# Fitting an antibody Fv to a DjlA domain-containing protein

An arginine sat at the very start of the target chain, a positive charge in a site rich in glutamates, alongside a methionine and a patch of aromatic rings. The target was a co-chaperone DjlA N-terminal domain-containing protein from Gammaproteobacteria, and the binder was an antibody Fv.

Target sequence: MRLEMLDKHLAEKIKVVSEEKRRSAVRVACELAVQICPVDLHVVDESLRQLLSGYKLSIEQVSKLERLAAQLDEEYFNLHDSQNEERELNPQALHLFSQARAVSALAFAGRDDSIESATEAIYEAASAIDDGQVLNAVFSVLSEI

Starting design: VH: QVQLVQSGAEVKKPGSSVKVSCKASGYTFTRQFTHWVRQAPGQGLEWMGWINPKSGSTQYNEKFKGRVTITADKSTSTAYMELSSLRSEDTAVYYCARYDYFGFYWGQGTTVTVSS VL: DIQMTQSPSSLSASVGDRVTITCKASQNIGNYVAWYQQKPGKAPKSLISSYGRLASGVPSRFSGSGSGTDFTLTISSLQPEDFATYFCQQLLSADTTFGQGTKVEIK

Co-folded model of the target and the binder:
Amino acid sequence: MRLEMLDKHLAEKIKVVSEEKRRSAVRVACELAVQICPVDLHVVDESLRQLLSGYKLSIEQVSKLERLAAQLDEEYFNLHDSQNEERELNPQALHLFSQARAVSALAFAGRDDSIESATEAIYEAASAIDDGQVLNAVFSVLSEI
Amino acid sequence: QVQLVQSGAEVKKPGSSVKVSCKASGYTFTRQFTHWVRQAPGQGLEWMGWINPKSGSTQYNEKFKGRVTITADKSTSTAYMELSSLRSEDTAVYYCARYDYFGFYWGQGTTVTVSS
Amino acid sequence: DIQMTQSPSSLSASVGDRVTITCKASQNIGNYVAWYQQKPGKAPKSLISSYGRLASGVPSRFSGSGSGTDFTLTISSLQPEDFATYFCQQLLSADTTFGQGTKVEIK
């Protein structure tokens, strides 16, 4: 499980909490990632709104999010793969990477309610933002009684 | 240019320790995990552990339990791997690698020879 | 611990041949597989990253396919510079693991 790479304690806790708490942790992670790394597209806004309201995403919506994340990753690699040192530190390339992670988090969150999808969603969301906000917010949700 | 430059080759006695450095440049060191992998002569690749340079968090291959320590210095963008209680079977090339979220990109390797 | 088993351990081929190397994971690893080329005395070089993405500067004759447990690296027309050892790697777990390698030799 990739989430262990970011925080082993959190990864173990997400496995043993109630499904309700797990879903709340996933929602807060996705909300933060999309707010900080916004993608101005209807499918992103609508998918986040549905997840926050407790609605499941359709298979079609999840597929659209997956394709969007792949497209953002392709754009990132095109800038990164030019082997230009300025491009590797380029804020646009880092922004594309972060947007791809936020959209990917939504896709995993919408896929199903499994522990596997939840941990992948949180990992992707935490990877969108490199300041620990997502992990702190998830920890807070998981610690509520 | 993205680079991982490792310290030079070392010859060590059994029972001693070795510390290999890995200097990163051309990317944000704290955004990518650094892994250590070794390769004995004529053998495959063996994962030793990783460090998250941002938090200092680590995980080690249990095979090396208690003998490997991985650290990072954010101010110099340098990762270190220390292997203690060296044995002849620790003779290998030691690689650092950055994990760019999709795969590994490798340093040039550091040959460590353990002989009496 | 996720095991990665490569086949074959070695093969002999001629320039221009189509070469396939397979890697089997001990459990479903989704798309979290990478492939590397290693020449004697050199560090491994990235060929294919997760989701079958071709690494920067790698010729299009290299391709990766598969998902789940069965993965294939294909070299569509072998070139003289392609004689090397190839490794697969799983990236699903934090304790990443490698296949044992496949040596591609000139016939």

All structures and binding changes here came from computation, and none was measured. Binder residues carry H: for the heavy chain or L: for the light chain, numbered sequentially along each, while target residues have no prefix. Each candidate was made from the best design so far, the incumbent, and compared with it.

In the starting model, H:F33, H:W50, H:Y99 and L:A94 surrounded M5. H:Y101 and H:F102 lay against the aromatic patch, H:R31 paired with D130, and L:Y32 met the arginine, R2.

## The light chain at R2 and F77

The predicted affinity of the L:Y32R candidate, set against the incumbent, came out far behind. The CDR-L1 tyrosine had rested against R2 and hydrogen-bonded to both R2 and E120. With arginine there, the Fv could not be placed reliably. In this background, a second positive charge beside R2 may have gone uncompensated.

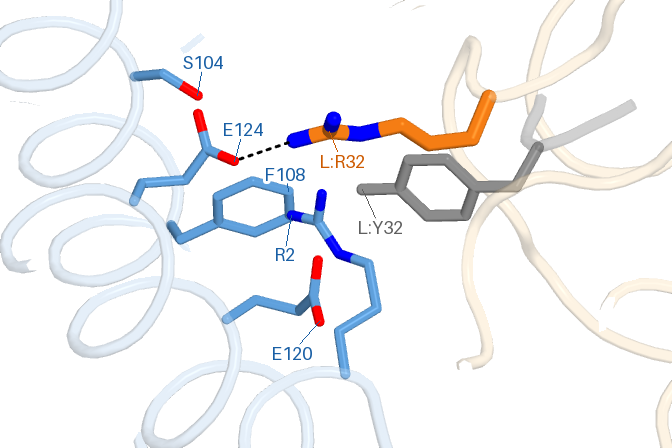
L:Y32R near R2, F108, E120 and E124, with the old side chain in gray, the new one in orange and target residues in blue. Throughout, dashed lines are the polar contacts of just the one model drawn; some don't hold up in repeat predictions, and the text doesn't count them.

For H:Y27R with L:R53N, the direction of predicted binding was steeply downward. H:Y27, in CDR-H1, had grazed E88 and L89, while L:R53, in CDR-L2, had leaned on F77. The Fv now sat differently, with H:R27 brushing I36, D131 and Q133, and L:N53 touching L41 and hydrogen-bonding to Q71. Either swap could have unseated the original pose.

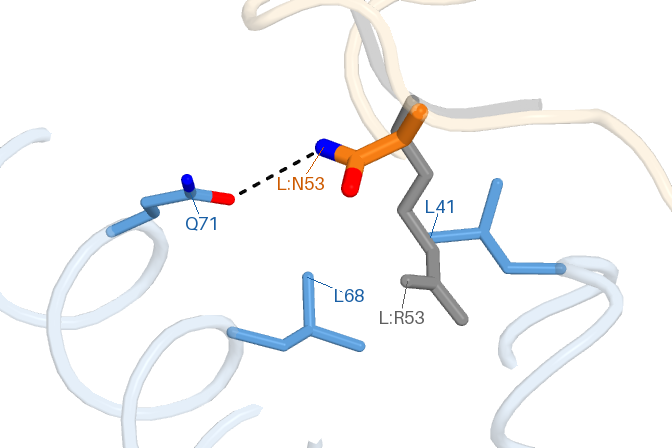
L:R53N with L41, L68 and Q71, the old binder laid onto the new pose.

## CDR-H3 between the aromatic patch and M5

H:Y101R: a much worse binder, by prediction. The tyrosine had nestled among F97, R101, Y123, E124 and S127, with a hydrogen bond to E124. The arginine candidate had no trustworthy pose. Although E124 offered an opposite charge, losing the ring and placing a cation beside the target's R101 plausibly cost more.

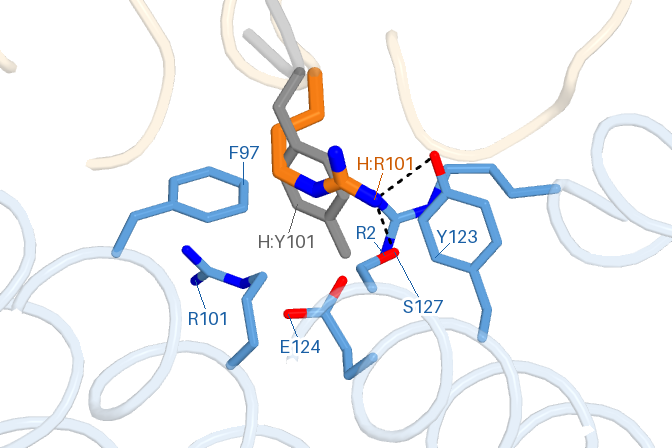
H:Y101R among F97, R101, Y123, E124 and S127.

For H:Y101H, modelled binding to the target was higher, and the swap was carried forward. Histidine kept the packing against F97, R101 and Y123 and the hydrogen bond to E124, and added a hydrogen bond to R101. Its ring can donate at one nitrogen and accept at the other, which probably suited a pocket bordered by both charges.

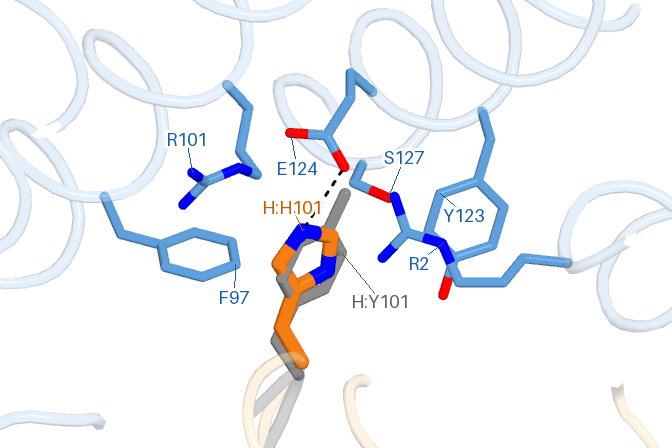
H:Y101H among F97, R101, Y123, E124 and S127.

When H:Y99D was introduced, tighter binding was predicted, and this candidate became the incumbent. By then the tyrosine had only skimmed R2, M5 and Y123, and the aspartate merely skimmed M5. Elsewhere, H:F33 gained packing against Y123 and H:W50 against E4 and K8, while L:Y32 lost its packing against E120. Removing a bulky, underused ring may have let its neighbours settle, and a negative charge may have suited the vicinity of R2.

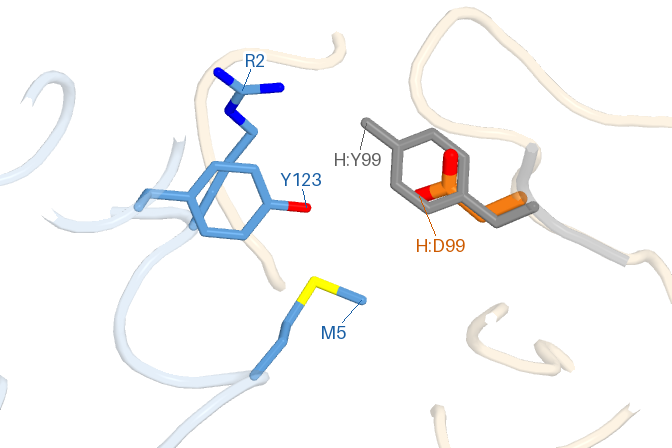
H:Y99D near R2, M5 and Y123.

## CDR-L3 and the target's N terminus

As a result of L:A94W, computed affinity decreased sharply. Alanine had fitted against M5, whereas tryptophan lay on E4. The heavy chain also lost the packing of H:F33 on Y123 and H:W50 on K8, and the hydrogen bond from H:N52 to the M5 backbone. The large ring seemed to wedge this region apart.

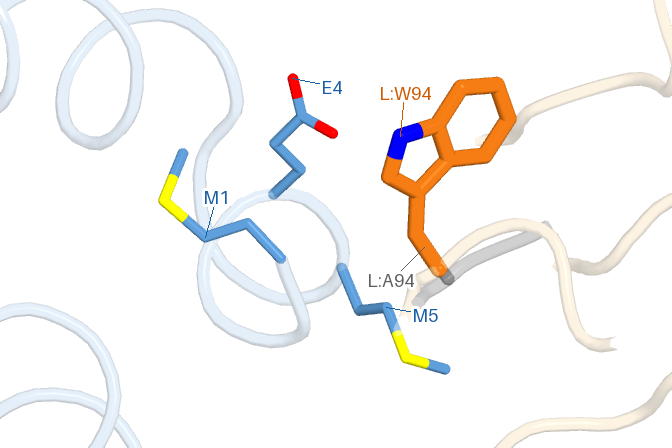
L:A94W beside M1, E4 and M5.

The L:L92P candidate came out well behind the incumbent in expected affinity. Leucine had made only glancing contact with M1 and R2. Proline formed a backbone-to-backbone hydrogen bond with R2, and L:Y32 reached F108, but H:F33 left Y123 and H:R98 lost its salt bridge with E88. H:D100 also moved away from the like charge of E88. Proline restricts the backbone, and a reshaped loop may have tilted the Fv.

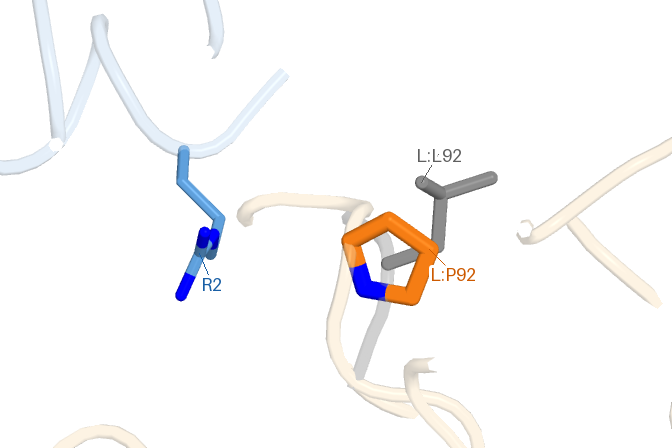
L:L92P beside R2.

## The rim near E88 and the light-chain loops

For H:G26Y with H:D100E, predicted binding pointed strongly downward. H:G26 had lightly touched E86 and L89, and H:D100 had sat near E88. In a shifted pose, H:Y26 grazed the target's H80 and E85, and H:E100 grazed Y76 and F77. The H:R98 bridge to E88 and the packing of H:F102 on F97 disappeared, which probably outweighed any relief from separating two acids.

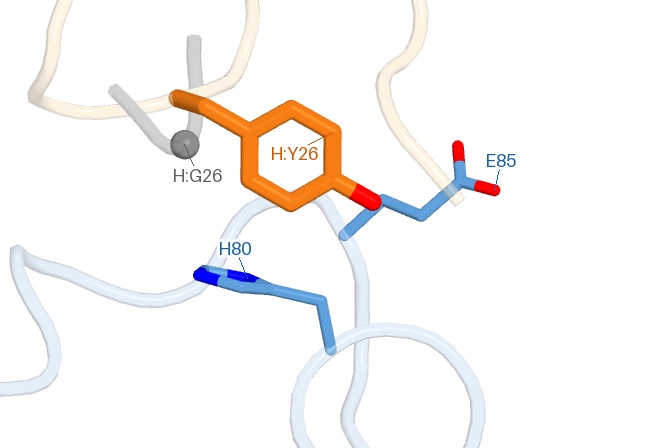
H:G26Y with the target's H80 and E85, the old binder superimposed on the new pose.

H:G26S with L:A94V: a far poorer predicted binder. Serine gave up glycine's faint contacts and found no stable partner, while valine still rested on M5. H:W50 lost K8, and H:D100 no longer lay near E88. Valine's branching may have crowded the area, or the heavy-chain loop may have needed glycine's flexibility; the paired swaps left this unresolved.

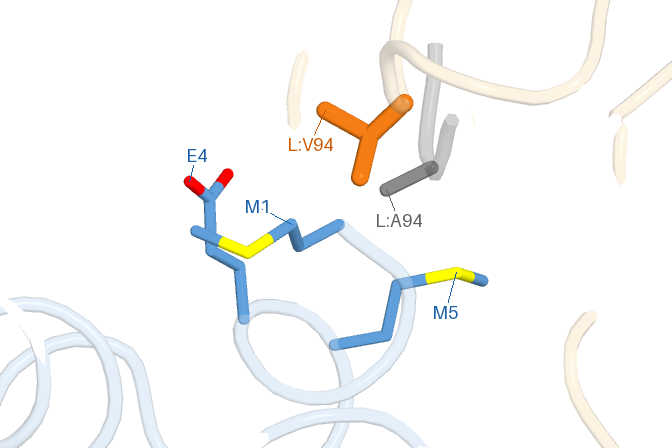
L:A94V beside M1, E4 and M5.

For L:Y32S with L:S56I, computed binding was much lower. Serine kept none of the tyrosine's contacts with R2 and E120. In CDR-L2, isoleucine turned a slight touch on D81 into packing, while H:R98 and H:D100 both parted from E88. Serine was probably too short to span the gap, and a hydrophobic contact with an aspartate would have offered little in return.

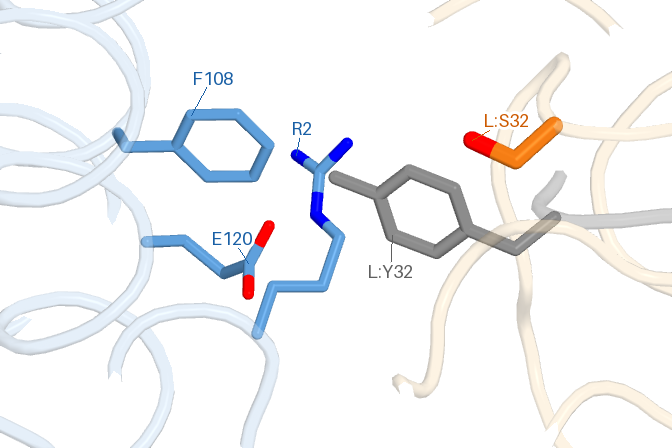
L:Y32S near R2, F108 and E120.

Introducing H:Y27F with L:L92R left predicted binding about steady, and the incumbent stayed. Both positions had previously just brushed the target. H:F27 now packed against E88 and L89 and made a backbone hydrogen bond with R87, and L:R92 formed a salt bridge with E120. However, H:F33 lost Y123, and H:R98 and H:D100 again left E88. Gains and losses apparently cancelled.

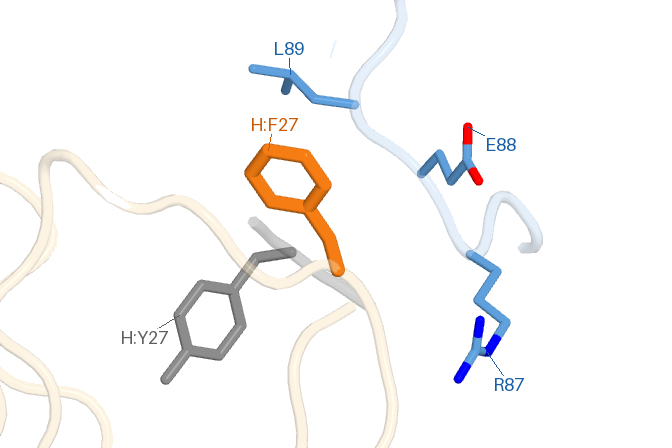
H:Y27F beside R87, E88 and L89.

## The network around R2, E124 and M5

As a result of L:Y32R with L:L92Y, predicted affinity increased, and both swaps were kept. Where tyrosine had hydrogen-bonded to R2 and E120, L:R32 formed salt bridges with E120 and E124 and lay against Y123 and R2, despite the latter's like charge. L:Y92 packed against M1, which leucine had hardly reached. H:D99 gained a salt bridge with R2, the L:L91 backbone hydrogen-bonded to R2, and H:H101 hydrogen-bonded to Y123, although H:F33 lost its contact with that ring.

L:Y32R alone had fared badly in the starting design, so its context mattered. H:D99 may have offset the charge of R2 enough to admit another arginine, but L:Y92 and H:H101 also differed from that earlier candidate, and no single swap could be credited.

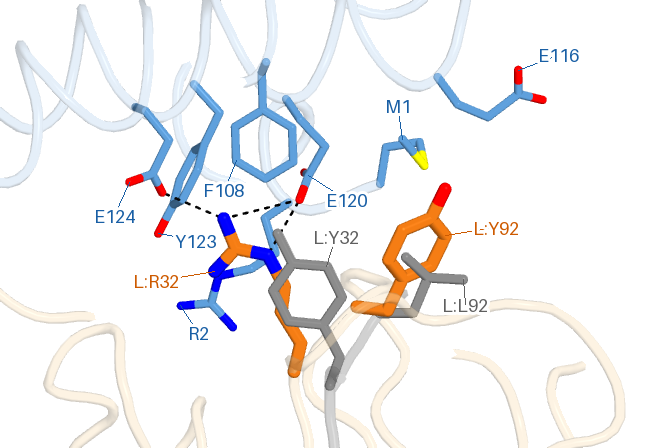
L:Y32R and L:L92Y with M1, R2, E120, Y123 and E124.

Set against this new incumbent, the modelled affinity of L:L91V came out far behind. The backbone hydrogen bond from this CDR-L3 position to R2 dwindled to a marginal contact. H:H101 lost its bond to Y123, and L:R32 its bridge to E124. Valine branches close to the main chain and may have displaced the backbone supporting this network.

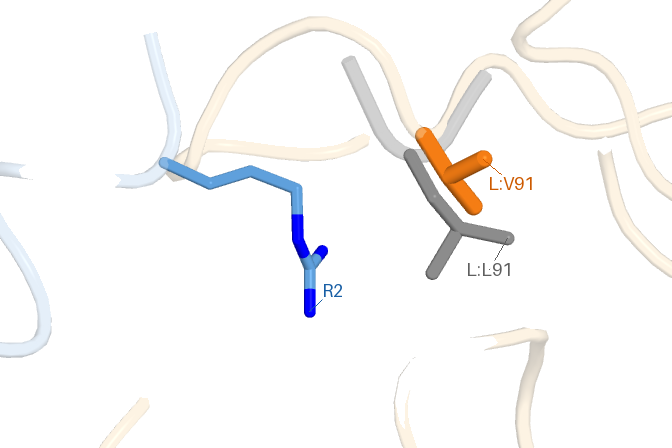
L:L91V beside R2.

For H:R31N with H:H101R, the predicted direction was sharply downward. The swaps removed the CDR-H1 arginine that paired with D130 and the histidine that hydrogen-bonded to R101, Y123 and E124. No dependable pose emerged, so there were no new contacts to interpret. The result echoed H:Y101R, but the share owed to H:R31N remained unknown.

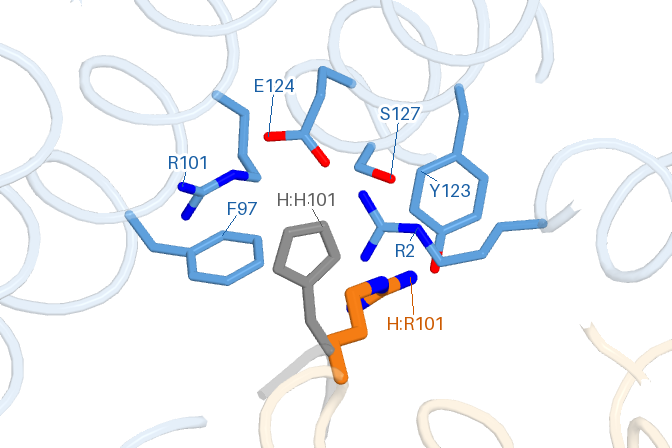
H:H101R among F97, R101, Y123, E124 and S127.

L:A94L: a much weaker binder in the prediction. Like tryptophan, leucine traded M5 for E4. H:W50 lost both E4 and K8, and H:N52 lost its bond to the M5 backbone. Extra bulk here again appeared to push the heavy chain off the target's first helix.

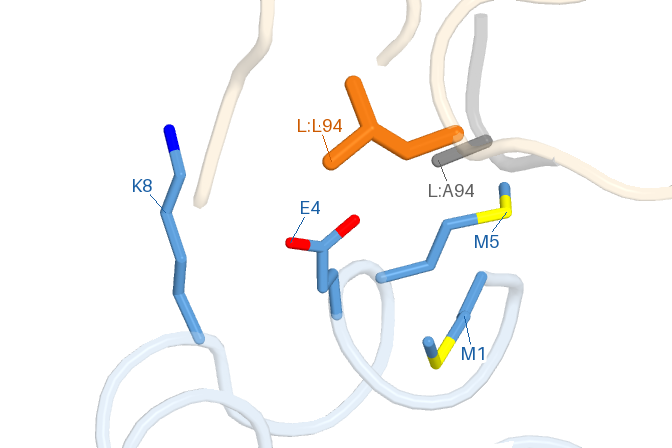
L:A94L beside M1, E4, M5 and K8.

## The interface as a whole

The best design carried H:Y99D, H:Y101H, L:Y32R and L:L92Y, and was predicted to bind far better than the start.

Final design: VH: QVQLVQSGAEVKKPGSSVKVSCKASGYTFTRQFTHWVRQAPGQGLEWMGWINPKSGSTQYNEKFKGRVTITADKSTSTAYMELSSLRSEDTAVYYCARDDHFGFYWGQGTTVTVSS VL: DIQMTQSPSSLSASVGDRVTITCKASQNIGNRVAWYQQKPGKAPKSLISSYGRLASGVPSRFSGSGSGTDFTLTISSLQPEDFATYFCQQLYSADTTFGQGTKVEIK

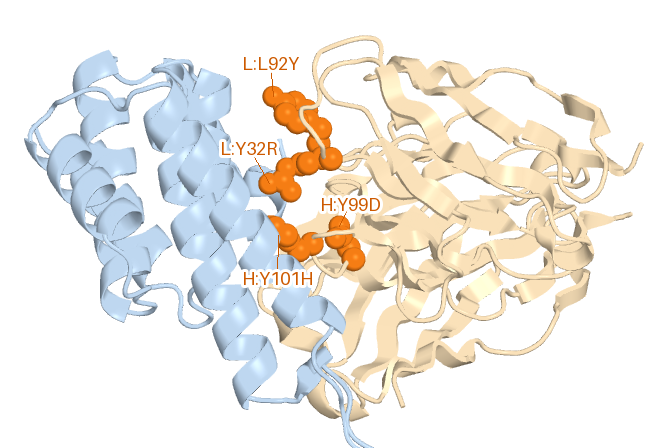
The whole final complex, with the target in pale blue, the binder in pale orange and the side chains that differ from the start as orange spheres.

The predictions favored a compact, hydrogen-bonding ring, H:H101, in the pocket formed by F97, R101, Y123 and E124, with the aromatic H:F102 beside it. Around R2 they favored a combination: acidic H:D99 pairing with it, L:L91 offering its backbone, basic L:R32 reaching E120 and E124, and aromatic L:Y92 covering M1. At M5 they favored the small L:A94 alongside the rings of H:F33 and H:W50. H:R31 on D130 and L:R53 on F77 persisted, though neither was tested alone.

The predictions disfavored arginine in place of H:H101, bulk in place of L:A94, valine for L:L91, proline for L:L92, and L:Y32R without its accompanying swaps. Above all, they favored preserving the surrounding network, since a new local contact often came at the price of several established ones.